# Lecture Notes: Fitting a Small Binder to a Relaxase Domain

## The target surface and the starting binder

The target is a relaxase/mobilisation nuclease domain-containing protein from Rhodobacterales, and the sequence used may be one domain of it.

Target sequence: MILKAKERGNAPQLGRYLLAMRDNEHVELHEVRGFISDDLVGAFGEADAIAKGTRCEKYLFSMSFNPPEDVNASIEDFEDAIRKVEEKMGLENQPRAIVFHEKDGRRHAHAVWSRIDSERMRALNARGSREALGG

The binder covered a surface with three main features. At its center lay a target strand, Leu60 to Phe65, with backbone free to pair. Beside it ran a helix displaying Lys84, Val85, Lys88 and Met89. At one end sat a patch built from Pro67, Pro68, Val71, Asp77 and Phe78. Arginines and lysines were scattered around the rim.

Starting binder: MDDVEFVFDDEDVEVVIDLDLDAFIHVDFHPPDKSGGISFKEFIDALLERLDPVMEVMAEADEEEEEEE

Here is the predicted structure of the unmutated complex.
Amino acid sequence: MILKAKERGNAPQLGRYLLAMRDNEHVELHEVRGFISDDLVGAFGEADAIAKGTRCEKYLFSMSFNPPEDVNASIEDFEDAIRKVEEKMGLENQPRAIVFHEKDGRRHAHAVWSRIDSERMRALNARGSREALGG
Amino acid sequence: MDDVEFVFDDEDVEVVIDLDLDAFIHVDFHPPDKSGGISFKEFIDALLERLDPVMEVMAEADEEEEEEE
Repeated sequence: MILKAKERGNAPQLGRYLLAMRDNEHVELHEVRGFISDDLVGAFGEADAIAKGTRCEKYLFSMSFNPPEDVNASIEDFEDAIRKVEEKMGLENQPRAIVFHEKDGRRHAHAVWSRIDSERMRALNARGSREALGG
Repeated sequence: MDDVEFVFDDEDVEVVIDLDLDAFIHVDFHPPDKSGGISFKEFIDALLERLDPVMEVMAEADEEEEEEE
């Protein structure tokens, strides 16, 4: 099944969406890293505020992880997957948040990173050689 | 290409890149409902191989923003 992240919104709206305990899901905020706030809505509000000091329009990178129904992925498995993705994308030093959703014994993860290098006030990108940057 | 949805699909892994969102680049990693004996780690390895197009989309979007100065 394809999860379509189609909702138009900003960082605070995404935070409220990810934390919404719908009638049929259990939601756990697993991690908020690199933000002053320790809650998701506050953290994403920080990301939005920082991005307003830049020209970057799409300042978050968001990924959902939906393993097959017959695969038992532990929290540690999801954490390892998220780490591999951020290493590949060059985001391992960036603020991030991790939310788990569980329904009917199936767990899926949402990970969201800020793409803004707050020291340079610009988006991280791979416009150089990827082999030189991805390491 | 602000509102374009890209879908990368093959028999074992579907990666959806959604650029319709105002503030995010979103990737939906969605393998088949049944693993066919493939481990979660193997699906993640396949995902990692498919992230190169995502990185190109991100780099192109960033270049467009810089050129519009």

The binder laid its own strand, residues 24 to 30, against the target strand, and a long helix, from about residue 40 onward, across the rest. All structures and outcomes here are computed, not measured: each verdict reflects how a structure prediction model judged the variant's interface. Each step started from the best design so far.

## The binder's strand and the start of its helix

The first step combined I25L, F29Y and F40V, and it ranked worse, so none was kept. Leu25 kept its strand pairing with Leu60 and Ser62 and its contact with Lys58, but lost Phe61. Tyr29 lost its packing on Phe65. Phe40 had touched six residues of the end patch, and Val40 reached only Val71 and Asp77. The smaller valine probably filled that patch poorly, though the three changes cannot be separated.

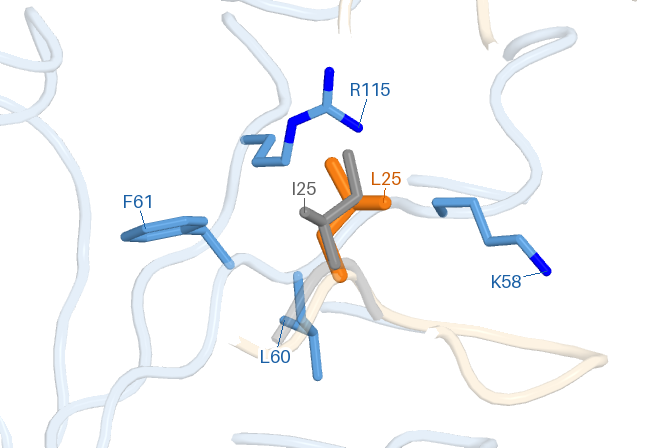
I25L, shown with the target's Lys58, Leu60, Phe61 and Arg115; old side chain gray, new one orange, target residues blue. Only one of the repeated predictions is pictured each time, with dashes for its possible hydrogen bonds; the text follows the consensus of the predictions, so the two can differ.

The second step brought F24T and V27T, and was predicted to be very harmful; it was dropped. Phe24 had packed on Gly9, Leu14 and Leu60, and Val27 on Phe61 and Met63. The model could not place the variant reliably, so there are no new contacts to read. Threonine's polarity probably suited these greasy neighbors badly.

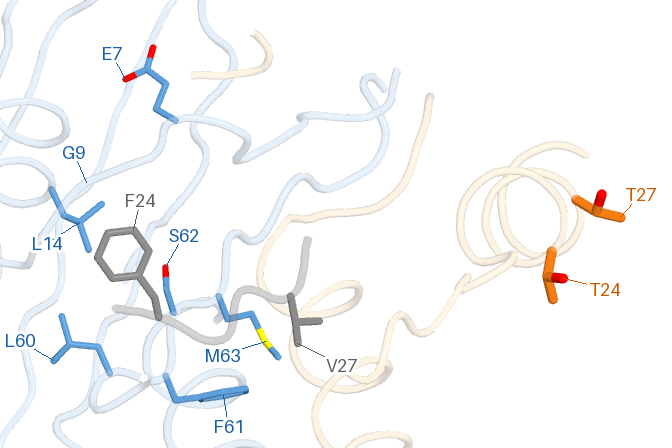
F24T and V27T, laid onto the earlier design's pose, with the target's Glu7, Gly9, Leu14, Leu60, Phe61, Ser62 and Met63.

Next came A23P, D28N and F43W. Together they ranked better, and all three were carried forward. Pro23, in the loop before the strand, kept the backbone pairing with Tyr59 and Leu60. Asn28 held its hydrogen bond to Ser64 but gave up the one to Asn66. On the helix, Phe43 had met only Pro68, whereas Trp43 also reached Phe65, Asn66 and Pro67. The larger aromatic ring may have helped by covering more surface, but no variant isolates it.

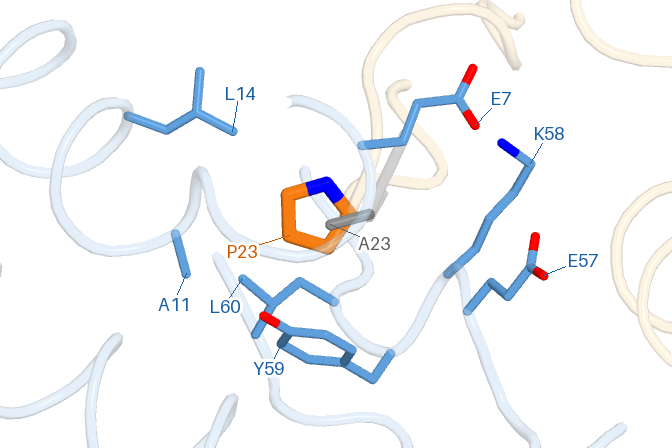
A23P, with the target's Glu7, Ala11, Leu14, Glu57, Lys58, Tyr59 and Leu60.

## The loop before the strand, and its neighbors

L19V and F24V were then tried as a pair, which was computed to be unfavorable and was not kept. Leu19 had packed on Lys58 and bonded to it through its backbone; Val19 held neither contact steadily. Val24 kept Leu60 but lost Leu14, Phe44 and Ser62, as might be expected of a smaller side chain. Phe29, though unchanged, also lost its pairing with Ser64 and Asn66.

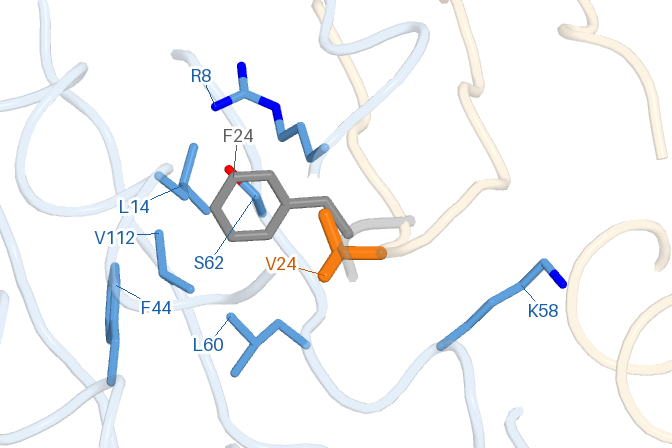
F24V, with the target's Arg8, Leu14, Phe44, Lys58, Leu60, Ser62 and Val112.

The following step joined L19Q to N28F. It ranked worse, and the best design so far stood. Gln19 kept its backbone bond to Lys58 but not the packing. Phe28 exchanged a hydrogen bond to Ser64 for packing on Ile2, Leu3, Lys4 and Ser64. More contact did not mean a better verdict: Phe29 and Ile44 both lost Phe65, perhaps because the bulky ring disturbed the fit nearby.

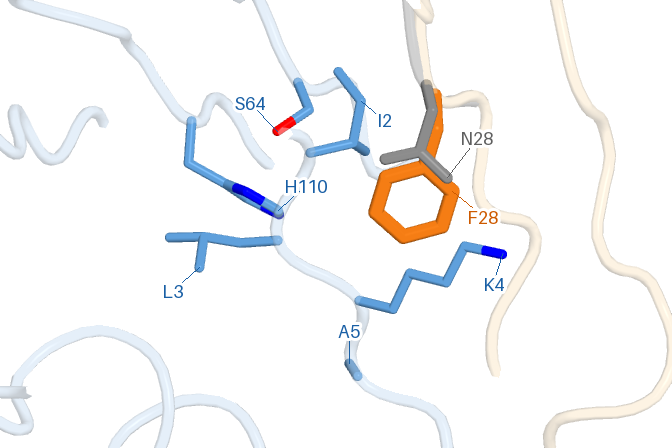
N28F, with the target's Ile2, Leu3, Lys4, Ala5, Ser64 and His110.

Then P23L, I25E and E56L were made together, and the set was predicted to be very harmful. It was discarded. Ile25 had packed on Lys58, Phe61 and Arg115, and Glu56 had formed a salt bridge with Arg127. With no trustworthy placement, the new contacts are unknown. A charged glutamate probably sat badly against Phe61, and Leu56 could not replace the salt bridge.

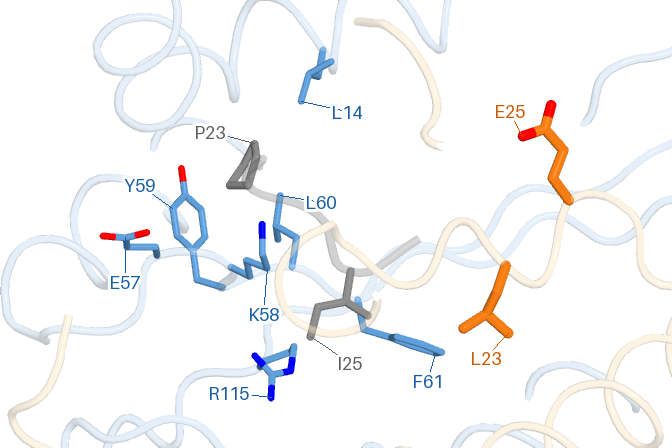
I25E and P23L, laid onto the earlier design's pose, with the target's Leu14, Glu57, Lys58, Tyr59, Leu60, Phe61 and Arg115.

Another set paired L19Q with two helix changes, L51Q and D62E. It ranked far worse and was set aside. Leu51 had packed on Val85, Lys88 and Met89, and Asp62 had formed a salt bridge with Arg115. Again the model gave no dependable pose. Polar Gln51 is a plausible cause, since D62E preserved the charge, but that remains a guess.

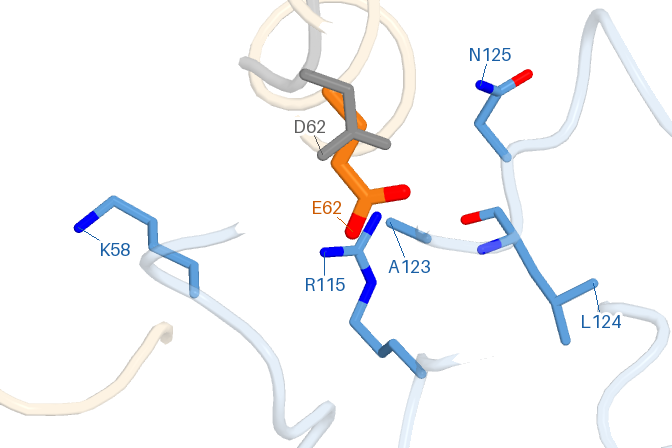
D62E, laid onto the earlier design's pose, with the target's Lys58, Arg115, Ala123, Leu124 and Asn125.

L21D and F29V came next, and the pair was computed to be favorable, so both were carried forward. Leu21 had held no steady contact; Asp21 came lightly within reach of Ala5 and Lys6, where its negative charge may suit the lysine. Val29 gave up Phe65 for Met63 while keeping its backbone bonds to Ser64 and Asn66. The helix's Leu47 now touched Phe65. The two effects cannot be told apart.

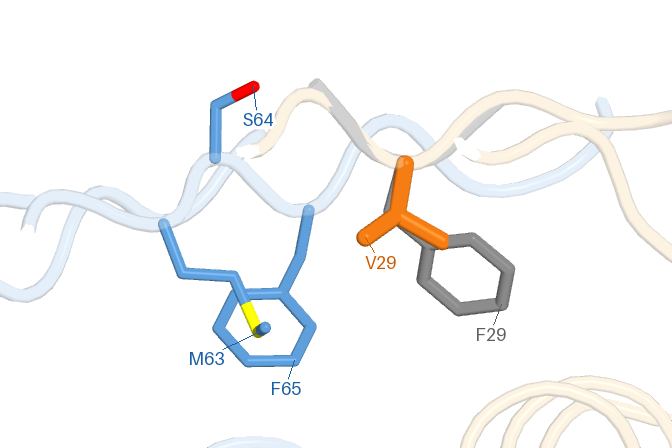
F29V, with the target's Met63, Ser64 and Phe65.

## The helix face and the end patch

I44A, M58S and E66M were grouped on the helix. The group ranked worse and was not kept. Ile44 had packed on Phe65 and Ala81, and Ala44 only grazed Ala81. Met58 had covered Phe61, Met89 and Arg115; Ser58 made slight contact with Phe61 and Arg115 alone. Glu66 had little contact to lose. Shrinking two greasy side chains likely left the helix less well packed.

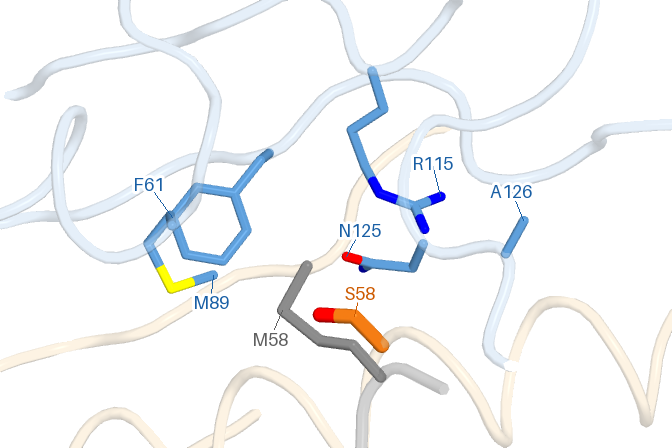
M58S, with the target's Phe61, Met89, Arg115, Asn125 and Ala126.

H30A, I44V and M55Q followed, and were predicted to be harmful together; the best design so far was unchanged. His30 had packed on Asn66, which Ala30 scarcely reached. Val44 kept Ala81 but lost Phe65. Gln55 still packed on Met89 and Ala126, and its side chain added a hydrogen bond to the backbone of Lys88. The losses at 30 and 44 may have outweighed that gain.

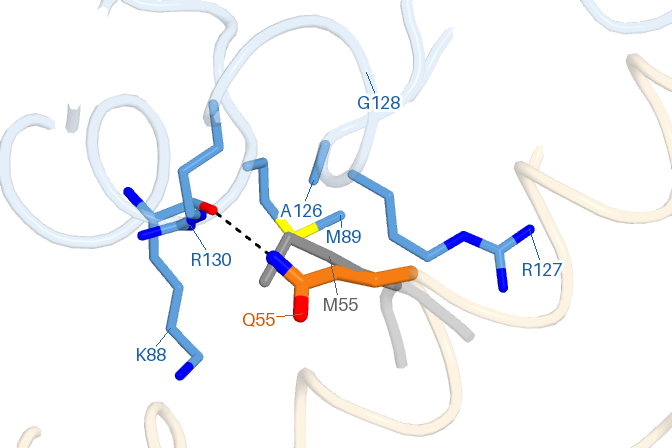
M55Q, with the target's Lys88, Met89, Ala126, Arg127, Gly128 and Arg130.

The next combination was D22Q, F40D and E65V, which ranked far worse and was rejected. Asp40 kept Val71 but lost Pro67, Ala73, Phe78 and Ala81, and it sat near Asp77, a like charge. Gln22 lost the salt bridge with Lys58, and Val65 lost a side-chain hydrogen bond to the backbone of Glu57. An acid in place of Phe40 is probably a poor match for this patch, though the other losses may have contributed.

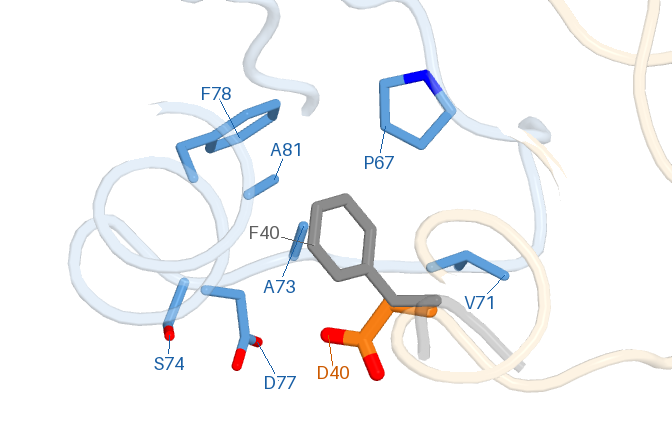
F40D, with the target's Pro67, Val71, Ala73, Ser74, Asp77, Phe78 and Ala81.

## The loop, the strand and the chain end

D22R, F24Y and L51A were then tested, and the trio was computed to be unfavorable. Nothing was carried forward. Arg22 lost the salt bridge with Lys58, as expected when two positive charges meet, and kept only a backbone bond to it. Tyr24 still packed on Leu14 and Leu60 but not Ser62. Ala51 touched Lys88 and no longer Val85 or Met89.

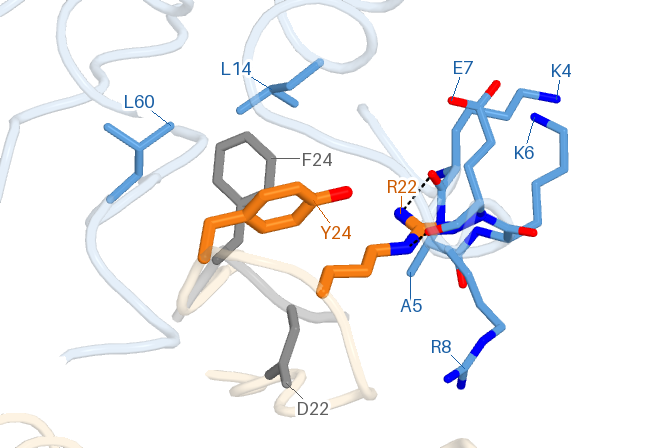
F24Y and D22R, with the target's Lys4, Ala5, Lys6, Glu7, Arg8, Leu14 and Leu60.

R50K and E69Q made up the next step. It ranked better, and both were carried forward. Position 50, on the helix, had no steady target contact before or after. At the chain's end, Glu69 had only brushed Arg55. Gln69 packed on it and bonded to it through both backbone and side chain. Glutamine's polar, uncharged group may suit this spot, but R50K was never tested alone.

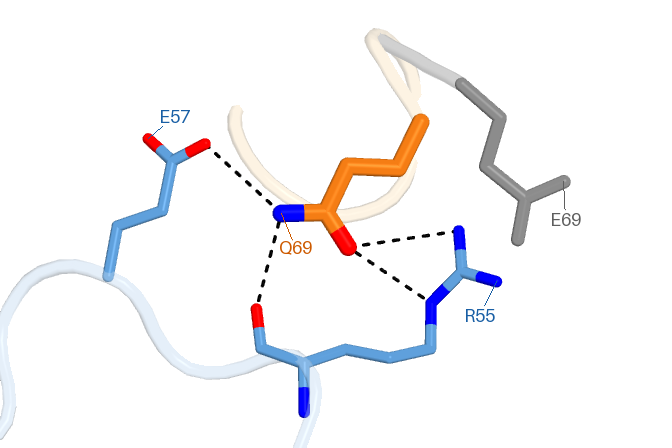
E69Q, with the target's Arg55 and Glu57.

F24A and M55Q were tried next, and the pair was predicted to be harmless: it ranked about the same and was not adopted. Ala24 kept Leu60 but lost Ala5, Leu14, Phe44 and Ser62. Gln55 held Met89 and exchanged Lys88 for Ala126. The contacts do not explain why so large a loss at 24 cost so little.

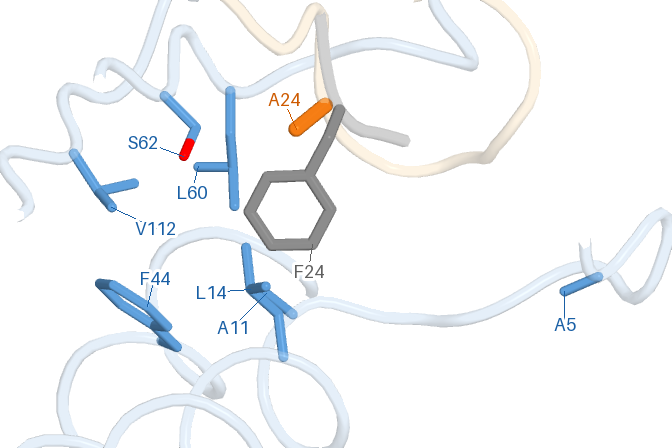
F24A, with the target's Ala5, Ala11, Leu14, Phe44, Leu60, Ser62 and Val112.

N28R with A59V also left the ranking about level, and the best design so far stayed. Arg28 lost the hydrogen bond to Ser64 and made only faint contact there. Val59 still packed on Arg127, a similar small, greasy side chain doing the same job.

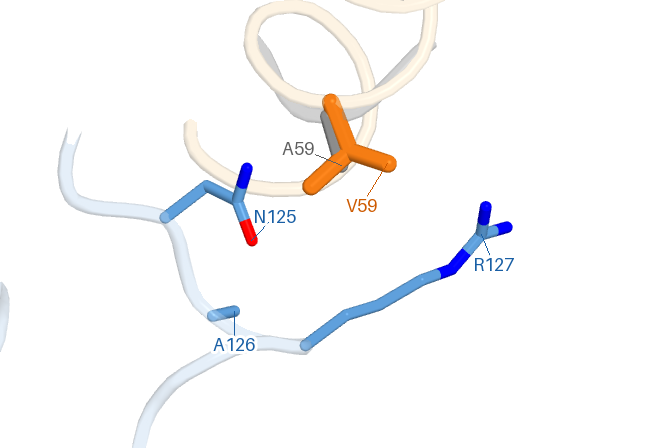
A59V, with the target's Asn125, Ala126 and Arg127.

I38V, I44V and M55Q came as a set, which was computed to be neutral and was not adopted. Val38 kept the same light touch on Pro68 and Val71. Val44 again lost Phe65. Gln55 packed on Met89 and Arg127, and its side chain bonded to the backbone of Lys88 and Ala126. Its polar group may have made up for the lost packing on Lys88.

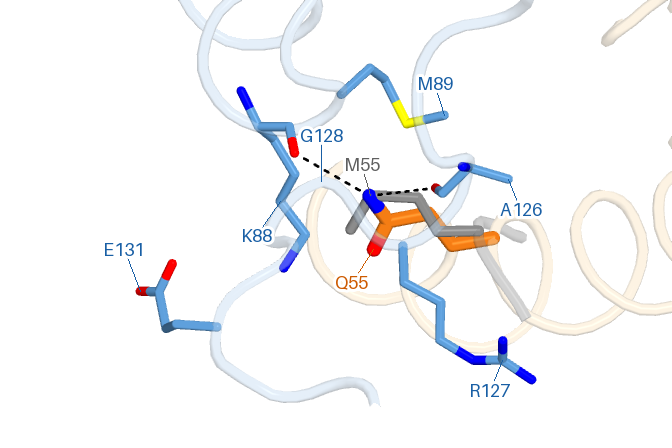
M55Q, with the target's Lys88, Met89, Ala126, Arg127, Gly128 and Glu131.

I25D and P31A were also tried together. The pair ranked far worse and was dropped. Ile25 had packed on Lys58, Phe61 and Arg115, and Pro31 on Pro67 and Pro68. No reliable pose emerged. A charged aspartate probably fitted poorly beside Phe61, although the loss of Pro31 may also have mattered.

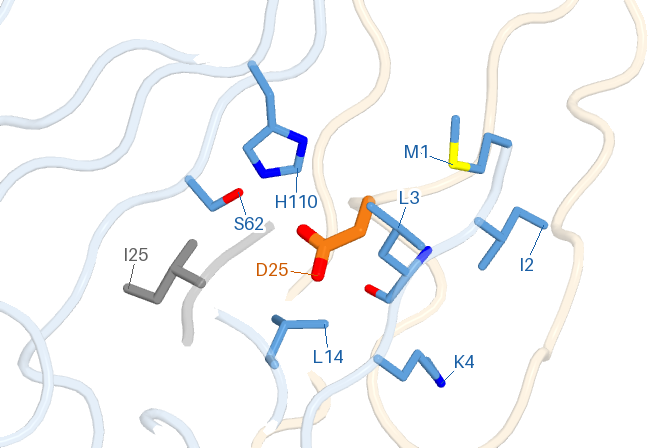
I25D, laid onto the earlier design's pose, with the target's Met1, Ile2, Leu3, Lys4, Leu14, Ser62 and His110.

## The finished design and what this target wants

The overall best was the design reached with R50K and E69Q, which also carried A23P, D28N, F43W, L21D and F29V. It ranked far better than the starting binder.

Final design: MDDVEFVFDDEDVEVVIDLDDDPFIHVNVHPPDKSGGISFKEWIDALLEKLDPVMEVMAEADEEEEEEQ

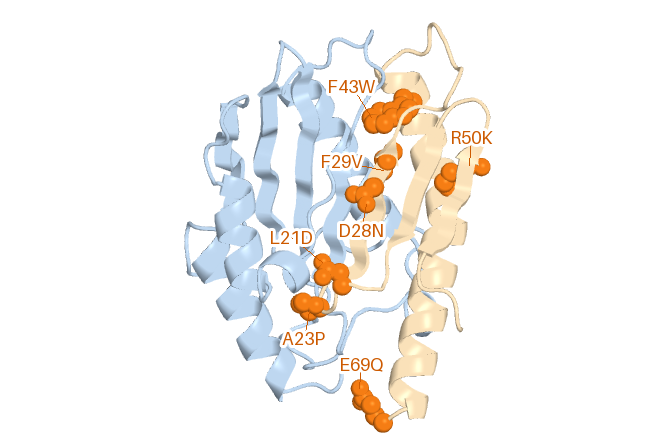
The whole final complex, target pale blue and binder pale orange, with the side chains that differ from the start as orange spheres.

The predictions favor a binder strand that pairs with Leu60 to Asn66 and carries greasy side chains. Position 25 is best left as isoleucine: leucine ranked worse and both acids far worse, always in company. Position 29 did better with valine than with tyrosine. Position 24 is less settled, since threonine, valine and tyrosine came with losses but alanine did not. At 28, asparagine or arginine is predicted to serve better than phenylalanine.

On the helix, position 40 favors a large aromatic side chain over valine or aspartate, and tryptophan at 43 came with a gain. Leucine at 51 and methionine at 58 are better not made smaller or polar. Position 44 favors isoleucine or perhaps valine over alanine, while 55 seems to accept methionine or glutamine.

Around the rim, the predictions favor leucine at 19, proline at 23 and matched charges: Asp22 to the target's Lys58, Asp62 to Arg115. Gln69 suits Arg55. What to avoid is an acid among the greasy contacts, or a positive charge facing Lys58. Because substitutions were nearly always grouped, these are leanings to test one at a time, and whether any of these designs truly binds is unknown.